Researcher: A tryptophan in a loop marks the site on our target, barstar, a ribonuclease inhibitor from Roseobacteraceae.

The target sequence is MKSLRIDVSDCKYVDDVYGRLLAILDAPEWHGHNLDALWDSITSDINGLLPPYCIEVVGYKDVPEPVSALLSRIKAVFEEAQKDENIRVQLRFG

The starting minibinder, our first parent sequence, is MSKLTKIALAFIASGYVNDEIIKKLIEKGIITEEQIEEFKKKFSKKRIKLKEYYKEFQELMKEVLK

Predicted complex (target, then binder):
């Protein structure tokens, strides 16, 4: 299983978080910055990083509220992908 | 309207394409803001399975983003 880490400690805006996450996923350059697009890409084979993998998010404790809220919603997207699609994609807070 | 243009508009209307890429598509003359707005009025995300068109859209993007 591939294990990867993203550091979000310097993220100020929602788009910073998507930039970091999508880079780690090796997502297409055109990938939308929203949760629906994320769901569709991690449950398909369009991203360069393919299951199984685990992404560890570090530096999340002191980020602005919009970033913190987005991180929680992103975690929920990965949890639903595991549960509803039986896909071995994990995202955890380190 | 070509198949590729329709696919691009559907991906845009669904939110799958970020703003920077939409701007590039407009600047290259592949789509217009008017086409985007007109397509959104009649587009139903539930009627089209966009996952089936990822490969075709990715090929279009490789050409456009060279």
């Amino acid at each position: 299983m591939k294990s990867l880490r993203i550091d979000v400690s310097d993220c100020k805006y929602v788009d910073d978080v998507y930039g970091r996450l999508l880079a780690i996923l090796d997502a297409p350059e055109w990938h939308g910055h929203n949760l629906d697009a994320l769901w569709d890409s991690i449950t398909s084979d369009i991203n360069g990083l393919l299951p199984p993998y685990c992404i560890e998010v570090v530096g999340y404790k002191d980020v602005p509220e919009p970033v913190s809220a987005l991180l929680s919603r992103i975690k929920a997207v990965f949890e639903e992908a595991q549960k509803d699609e039986n896909i071995r994609v994990q995202l955890r807070f380190g | 309207m070509s198949k590729l243009t329709k696919i691009a508009l559907a991906f845009i209307a669904s939110g799958y394409v970020n703003d920077e890429i939409i701007k590039k598509l407009i600047e290259k003359g592949i789509i217009t803001e008017e086409q985007i707005e007109e397509f959104k009025k009649k587009f139903s995300k539930k009627r089209i399975k966009l996952k089936e068109y990822y490969k075709e859209f990715q090929e279009l993007m490789k050409e456009v983003l060279k």

How do they meet?

Modeller: The binder's helices and a loop gather around target Trp30 and reach the neighbouring helix bearing target Asp40. All structures and binding outcomes here are computed, not measured.

Researcher: Binder loop residue Tyr16 contacts target Gly32 and Ala37 and hydrogen-bonds to Asp40. Binder Tyr54, in helix 4, rests on target Trp30, Ser44 and Ile46. Do Tyr16 to Phe and Tyr54 to Glu leave affinity intact?

Modeller: No, predicted affinity drops sharply, leaving no reliable pose. Glutamate may suit that largely nonpolar patch poorly, though neither mutation is isolated.

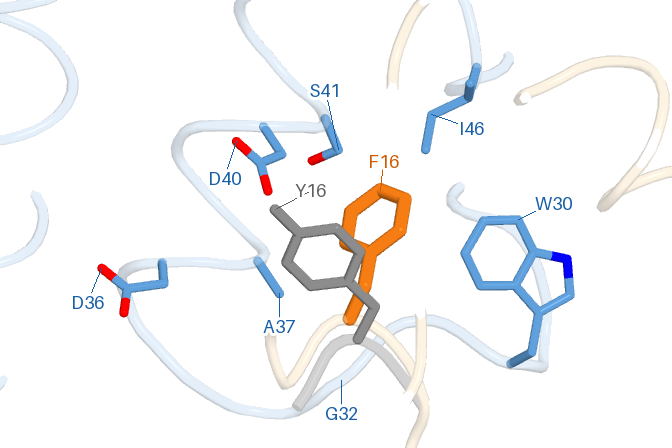
Tyr16 to Phe near target Ala37 and Asp40, with the old side chain gray, the new orange and target residues blue. In every panel, a dashed line is a polar contact in that particular model; the text counts only contacts that most of the models share.

Researcher: Binder loop residue Asn18 hydrogen-bonds to the backbone of target Glu29, Trp30 and His31. Binder Lys51, in helix 4, contacts target Asp40 and Thr43. Is a mutant with Asn18 to Gly, Lys51 to Ser and Tyr54 to Phe predicted to bind more strongly?

Modeller: No, it appears far weaker, and its placement is uncertain. Losing asparagine's hydrogen-bonding amide may contribute.

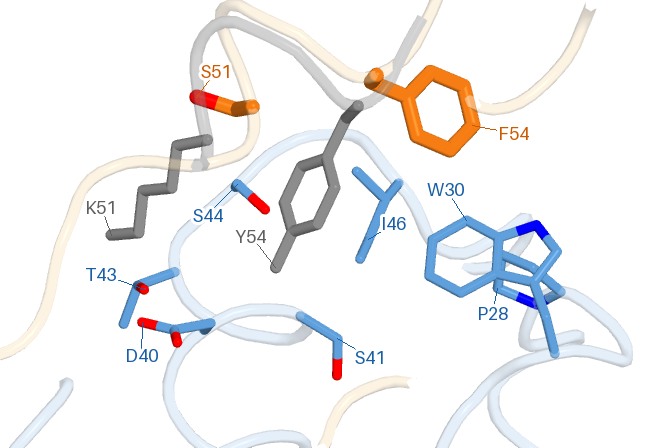
Tyr54 to Phe and Lys51 to Ser near target Asp40, Thr43 and Ile46.

Researcher: Binder Phe11, in helix 1, touches target Trp30, and binder loop residue Lys45 pairs with target Asp36. Estimate the effect of Phe11 to Asn, Lys45 to Phe and Lys51 to Glu.

Modeller: They likely impair binding severely. No convincing complex emerges, perhaps because target Trp30 loses an aromatic neighbour while target Asp40 faces a like charge.

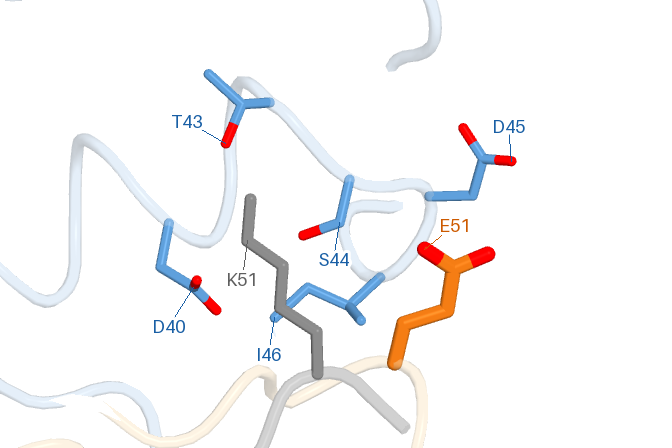
Lys51 to Glu near target Asp40, Thr43 and Asp45.

Researcher: Will Lys51 to Tyr, beside target Asp40, and Tyr54 to Asn, beside target Ile46, let the binder engage more strongly?

Modeller: No, much less strongly in the prediction, with no dependable pose. Asparagine may be too small and polar to cover target Ile46, and a charge complementing this acidic surface disappears.

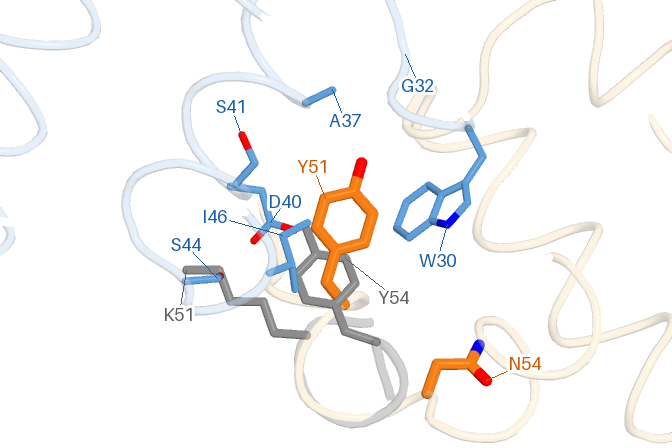
Lys51 to Tyr and Tyr54 to Asn near target Asp40, Ser44 and Ile46.

Researcher: Binder loop residue Val17 grazes target Trp30 and Gly32, beside the hydrogen bonds of binder Asn18. Should I expect Val17 to Phe and Asn18 to Tyr to boost binding?

Modeller: No, expect a steep decline. The mutant cannot be placed reliably, and two added rings may crowd the meeting loops.

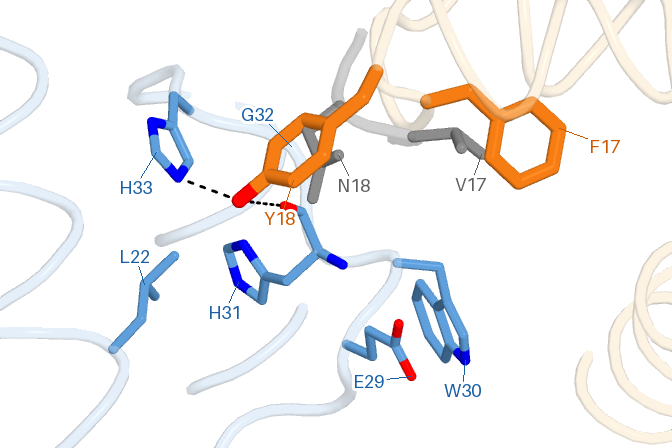
Asn18 to Tyr and Val17 to Phe near target Glu29 through His33.

Researcher: Binder Asp19, in helix 2, has no lasting target contact, while binder Met61, in helix 4, lies against target Trp30. Do Val17 to Ile, Asp19 to Glu and Met61 to Leu preserve affinity?

Modeller: No, computed affinity falls heavily, and the pose becomes uncertain. These are conservative mutations, but branched leucine may fit the tryptophan less well than flexible methionine.

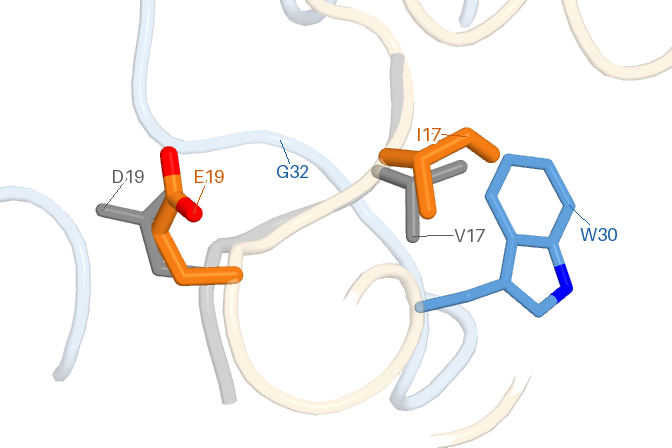
Val17 to Ile and Asp19 to Glu with target Trp30 and Gly32.

Researcher: Binder Ile21, in helix 2, touches target Glu29 and Trp30. Is Ile21 to Val with Met61 to Leu predicted to bind more strongly?

Modeller: No, it appears much weaker, without a trustworthy pose. Suspicion grows around the recurring Met61 to Leu. The parent sequence is still the original.

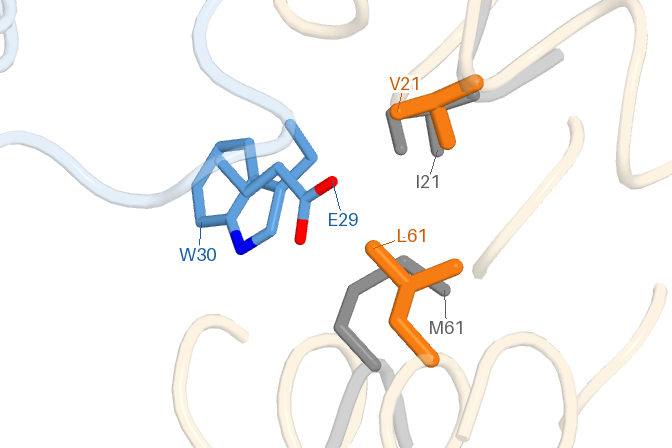
Ile21 to Val and Met61 to Leu beside target Glu29 and Trp30.

Researcher: Binder Gln58, in helix 4, touches target Pro28 and hydrogen-bonds to Trp30. Estimate the effect of Gln58 to Lys, with Tyr16 to Phe beside target Asp40 and Ile21 to Ser beside target Glu29.

Modeller: They likely improve binding, so this mutant becomes the parent sequence. Binder Phe16 keeps its backbone hydrogen bond to target Gly32 and its packing against Ala37 and Asp40, but loses the hydrogen bond to Asp40. Binder Ser21 still touches target Trp30, binder Lys58 only brushes the target, and binder Lys24 loses its salt bridge to target Glu29. These losses don't explain the gain, but suggest those polar contacts are dispensable.

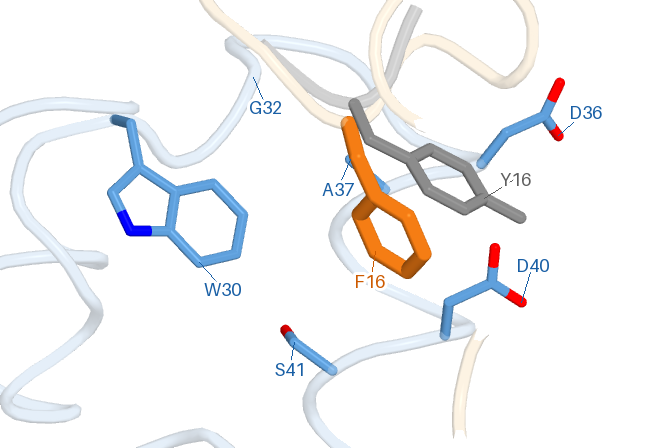
Tyr16 to Phe near target Gly32, Ala37 and Asp40.

Researcher: In this parent sequence, neither Leu4, in helix 1, nor Lys45 holds a target contact. Binder Phe57, in helix 4, meets target Trp30. Will Leu4 to Lys, Lys45 to Gly and Phe57 to Met strengthen engagement?

Modeller: No, modelled binding is about as strong, so the parent sequence stays. Binder Met57 still meets target Trp30, apparently standing in for the ring. Binder Val17 also settles against that tryptophan, and binder Lys58 hydrogen-bonds to the backbone of target Ile46.

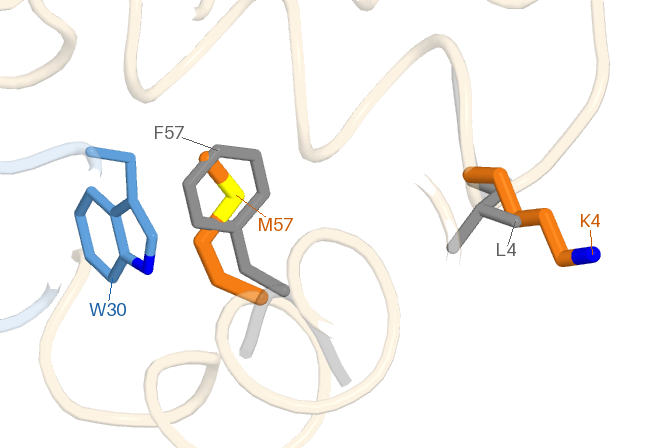
Phe57 to Met and Leu4 to Lys with target Trp30.

Researcher: Binder Ala13, in helix 1, makes no regular target contact. Should I expect a boost from Ala13 to Val, with Phe16 to Tyr near target Asp40 and Met61 to Leu at target Trp30?

Modeller: No, expect a large decline, with no credible pose. The starting binder accommodates Tyr16, so Met61 to Leu is again suspect, though unproven.

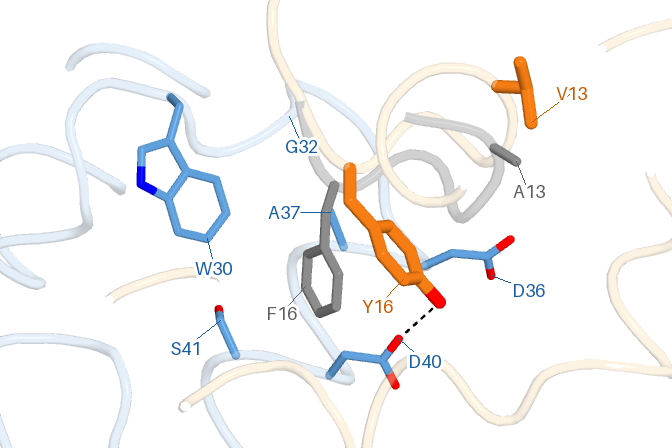
Phe16 to Tyr and Ala13 to Val with target Gly32, Ala37 and Asp40.

Researcher: Binder Phe16 lies against target Ala37 and Asp40, while binder Asn18 and Met61 touch target Trp30. Does affinity survive Phe16 to Asp, Asn18 to Thr and Met61 to Ile?

Modeller: No, predicted affinity plunges, and the complex is poorly defined. Aspartate may repel target Asp40, while both branched replacements could disturb the fit around the tryptophan.

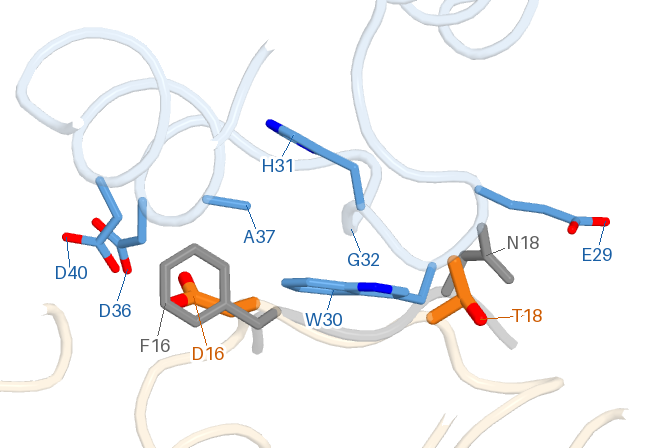
Phe16 to Asp and Asn18 to Thr near target Trp30, Gly32 and Asp40.

Researcher: Binder Lys42, in helix 3, lacks a stable target contact, like binder Leu4. Is Leu4 to Lys with Lys42 to Leu predicted to bind more strongly?

Modeller: No, it appears comparable and is not kept. Binder Lys58 gains contact with target Trp30, but both mutated positions stay off the interface, probably explaining the indifference.

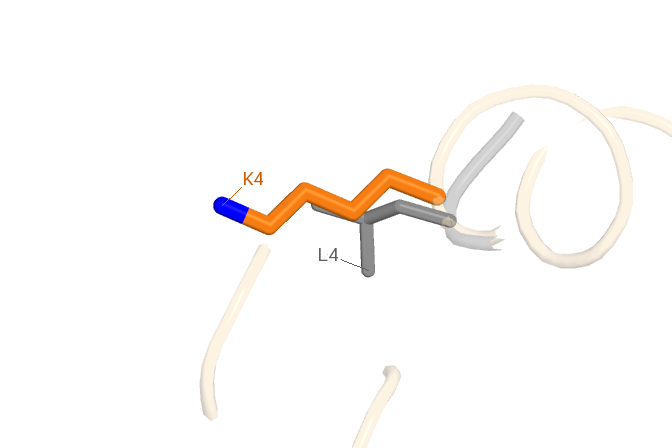
Leu4 to Lys, with no target residue close enough to draw.

Researcher: Estimate the effect of Val17 to Lys, Asn18 to Tyr and Phe57 to Met, all at binder positions bordering target Trp30.

Modeller: They likely impair binding greatly, leaving no clear pose. Tyrosine probably cannot reproduce asparagine's hydrogen bonds to the target backbone, although the other mutations may contribute.

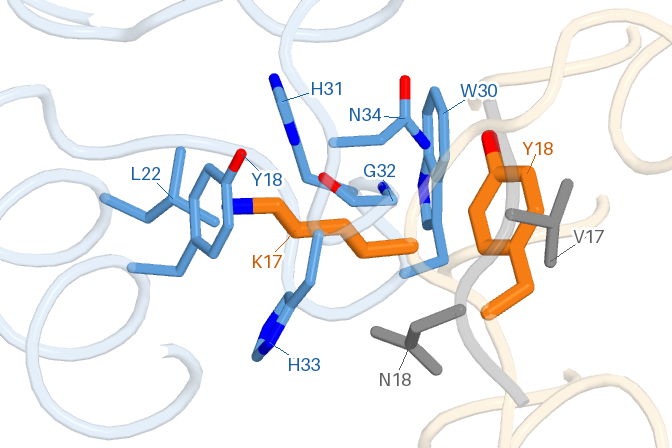
Asn18 to Tyr and Val17 to Lys, laid onto the parent sequence's pose, near target Trp30, His31 and Gly32.

Researcher: Binder Phe16 contacts target Gly32, Ala37 and Asp40, and binder Tyr54 now rests on target Ile46. Will Phe16 to Ile and Tyr54 to Met make the binder engage more strongly?

Modeller: No, about as strongly by prediction, so neither is kept. Binder Ile16 retains the backbone bond to target Gly32 and touches Trp30 and Ala37. Binder Met54 covers target Trp30 and Ile46, whose backbone gains a hydrogen bond from binder Lys58. Nonpolar bulk seems to matter more than aromaticity here.

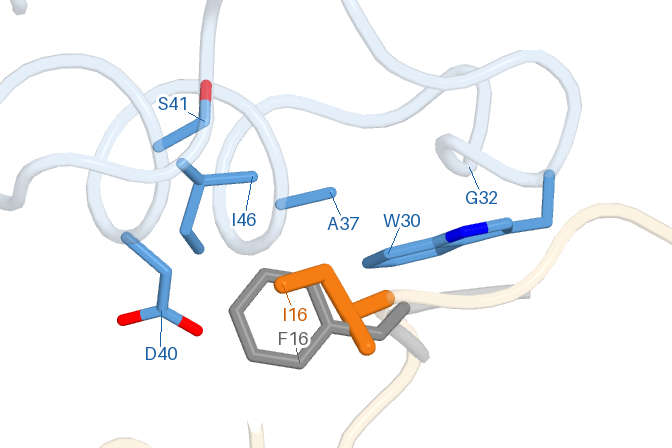
Phe16 to Ile near target Trp30, Gly32 and Ala37.

Researcher: Binder Leu65, in helix 4, leans on target Glu29. Should I expect Leu65 to Lys, with Lys45 to Gly and Phe57 to Met, to boost binding?

Modeller: No, expect a decline, despite a new salt bridge from binder Lys65 to target Glu29. The other two mutations are tolerated alongside Leu4 to Lys, which points toward position 65. An exposed salt bridge may not repay the loss of leucine's nonpolar bulk.

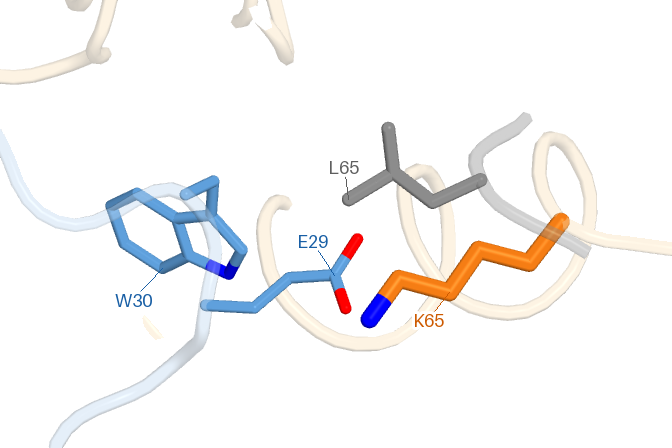
Leu65 to Lys beside target Glu29 and Trp30.

Researcher: The binder's own Ile30 sits in a loop without persistent target contact. Does Ile30 to Val, with Phe57 to Met against target Trp30, leave affinity intact?

Modeller: Predicted affinity actually rises greatly, making this the parent sequence. Binder Met57 keeps the tryptophan contact, binder Val30 stays off the interface, and binder Phe16 gains contacts with target Trp30, His31 and Ser41. The binder may settle more closely, but neither mutation earns sole credit, since Phe57 to Met brings no gain in its other combinations.

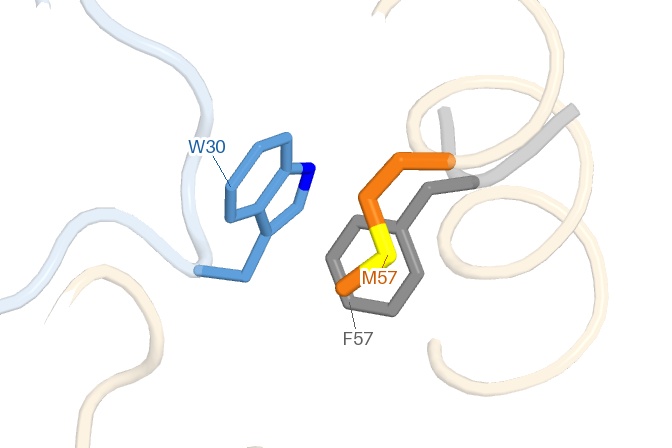
Phe57 to Met against target Trp30.

Researcher: Which design is best overall?

Modeller: That one, predicted to bind far better than the start. It carries Tyr16 to Phe, Ile21 to Ser, Ile30 to Val, Phe57 to Met and Gln58 to Lys.

Its sequence is MSKLTKIALAFIASGFVNDESIKKLIEKGVITEEQIEEFKKKFSKKRIKLKEYYKEMKELMKEVLK

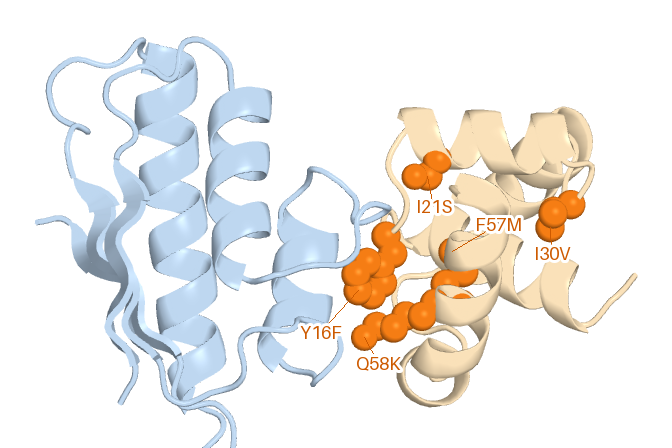
The final complex, with the target pale blue, the binder pale orange and side chains differing from the start as orange spheres.

Researcher: What does this target want from a binder?

Modeller: The predictions favor a mostly nonpolar enclosure for target Trp30, built from binder Phe11, Phe16, Val17, Met57, Met61 and Leu65, with small Ser21 alongside. They also favor a hydrogen-bonded loop: binder Asn18 holds the backbone of target Glu29 through His31, while the backbones of binder Gly15 and Phe16 bond to target Asn34 and Gly32. Binder positions 16 and 54 suit large hydrophobic side chains, and binder Lys51, Tyr54 and Lys58 cover target Ser44 and Ile46.

Because the mutations come in groups, the warnings are inferences. Avoid replacing binder Asn18, Lys51 or Met61, putting acidic or small polar residues at binder positions 11, 16 or 54, or trading binder Leu65 for a salt bridge.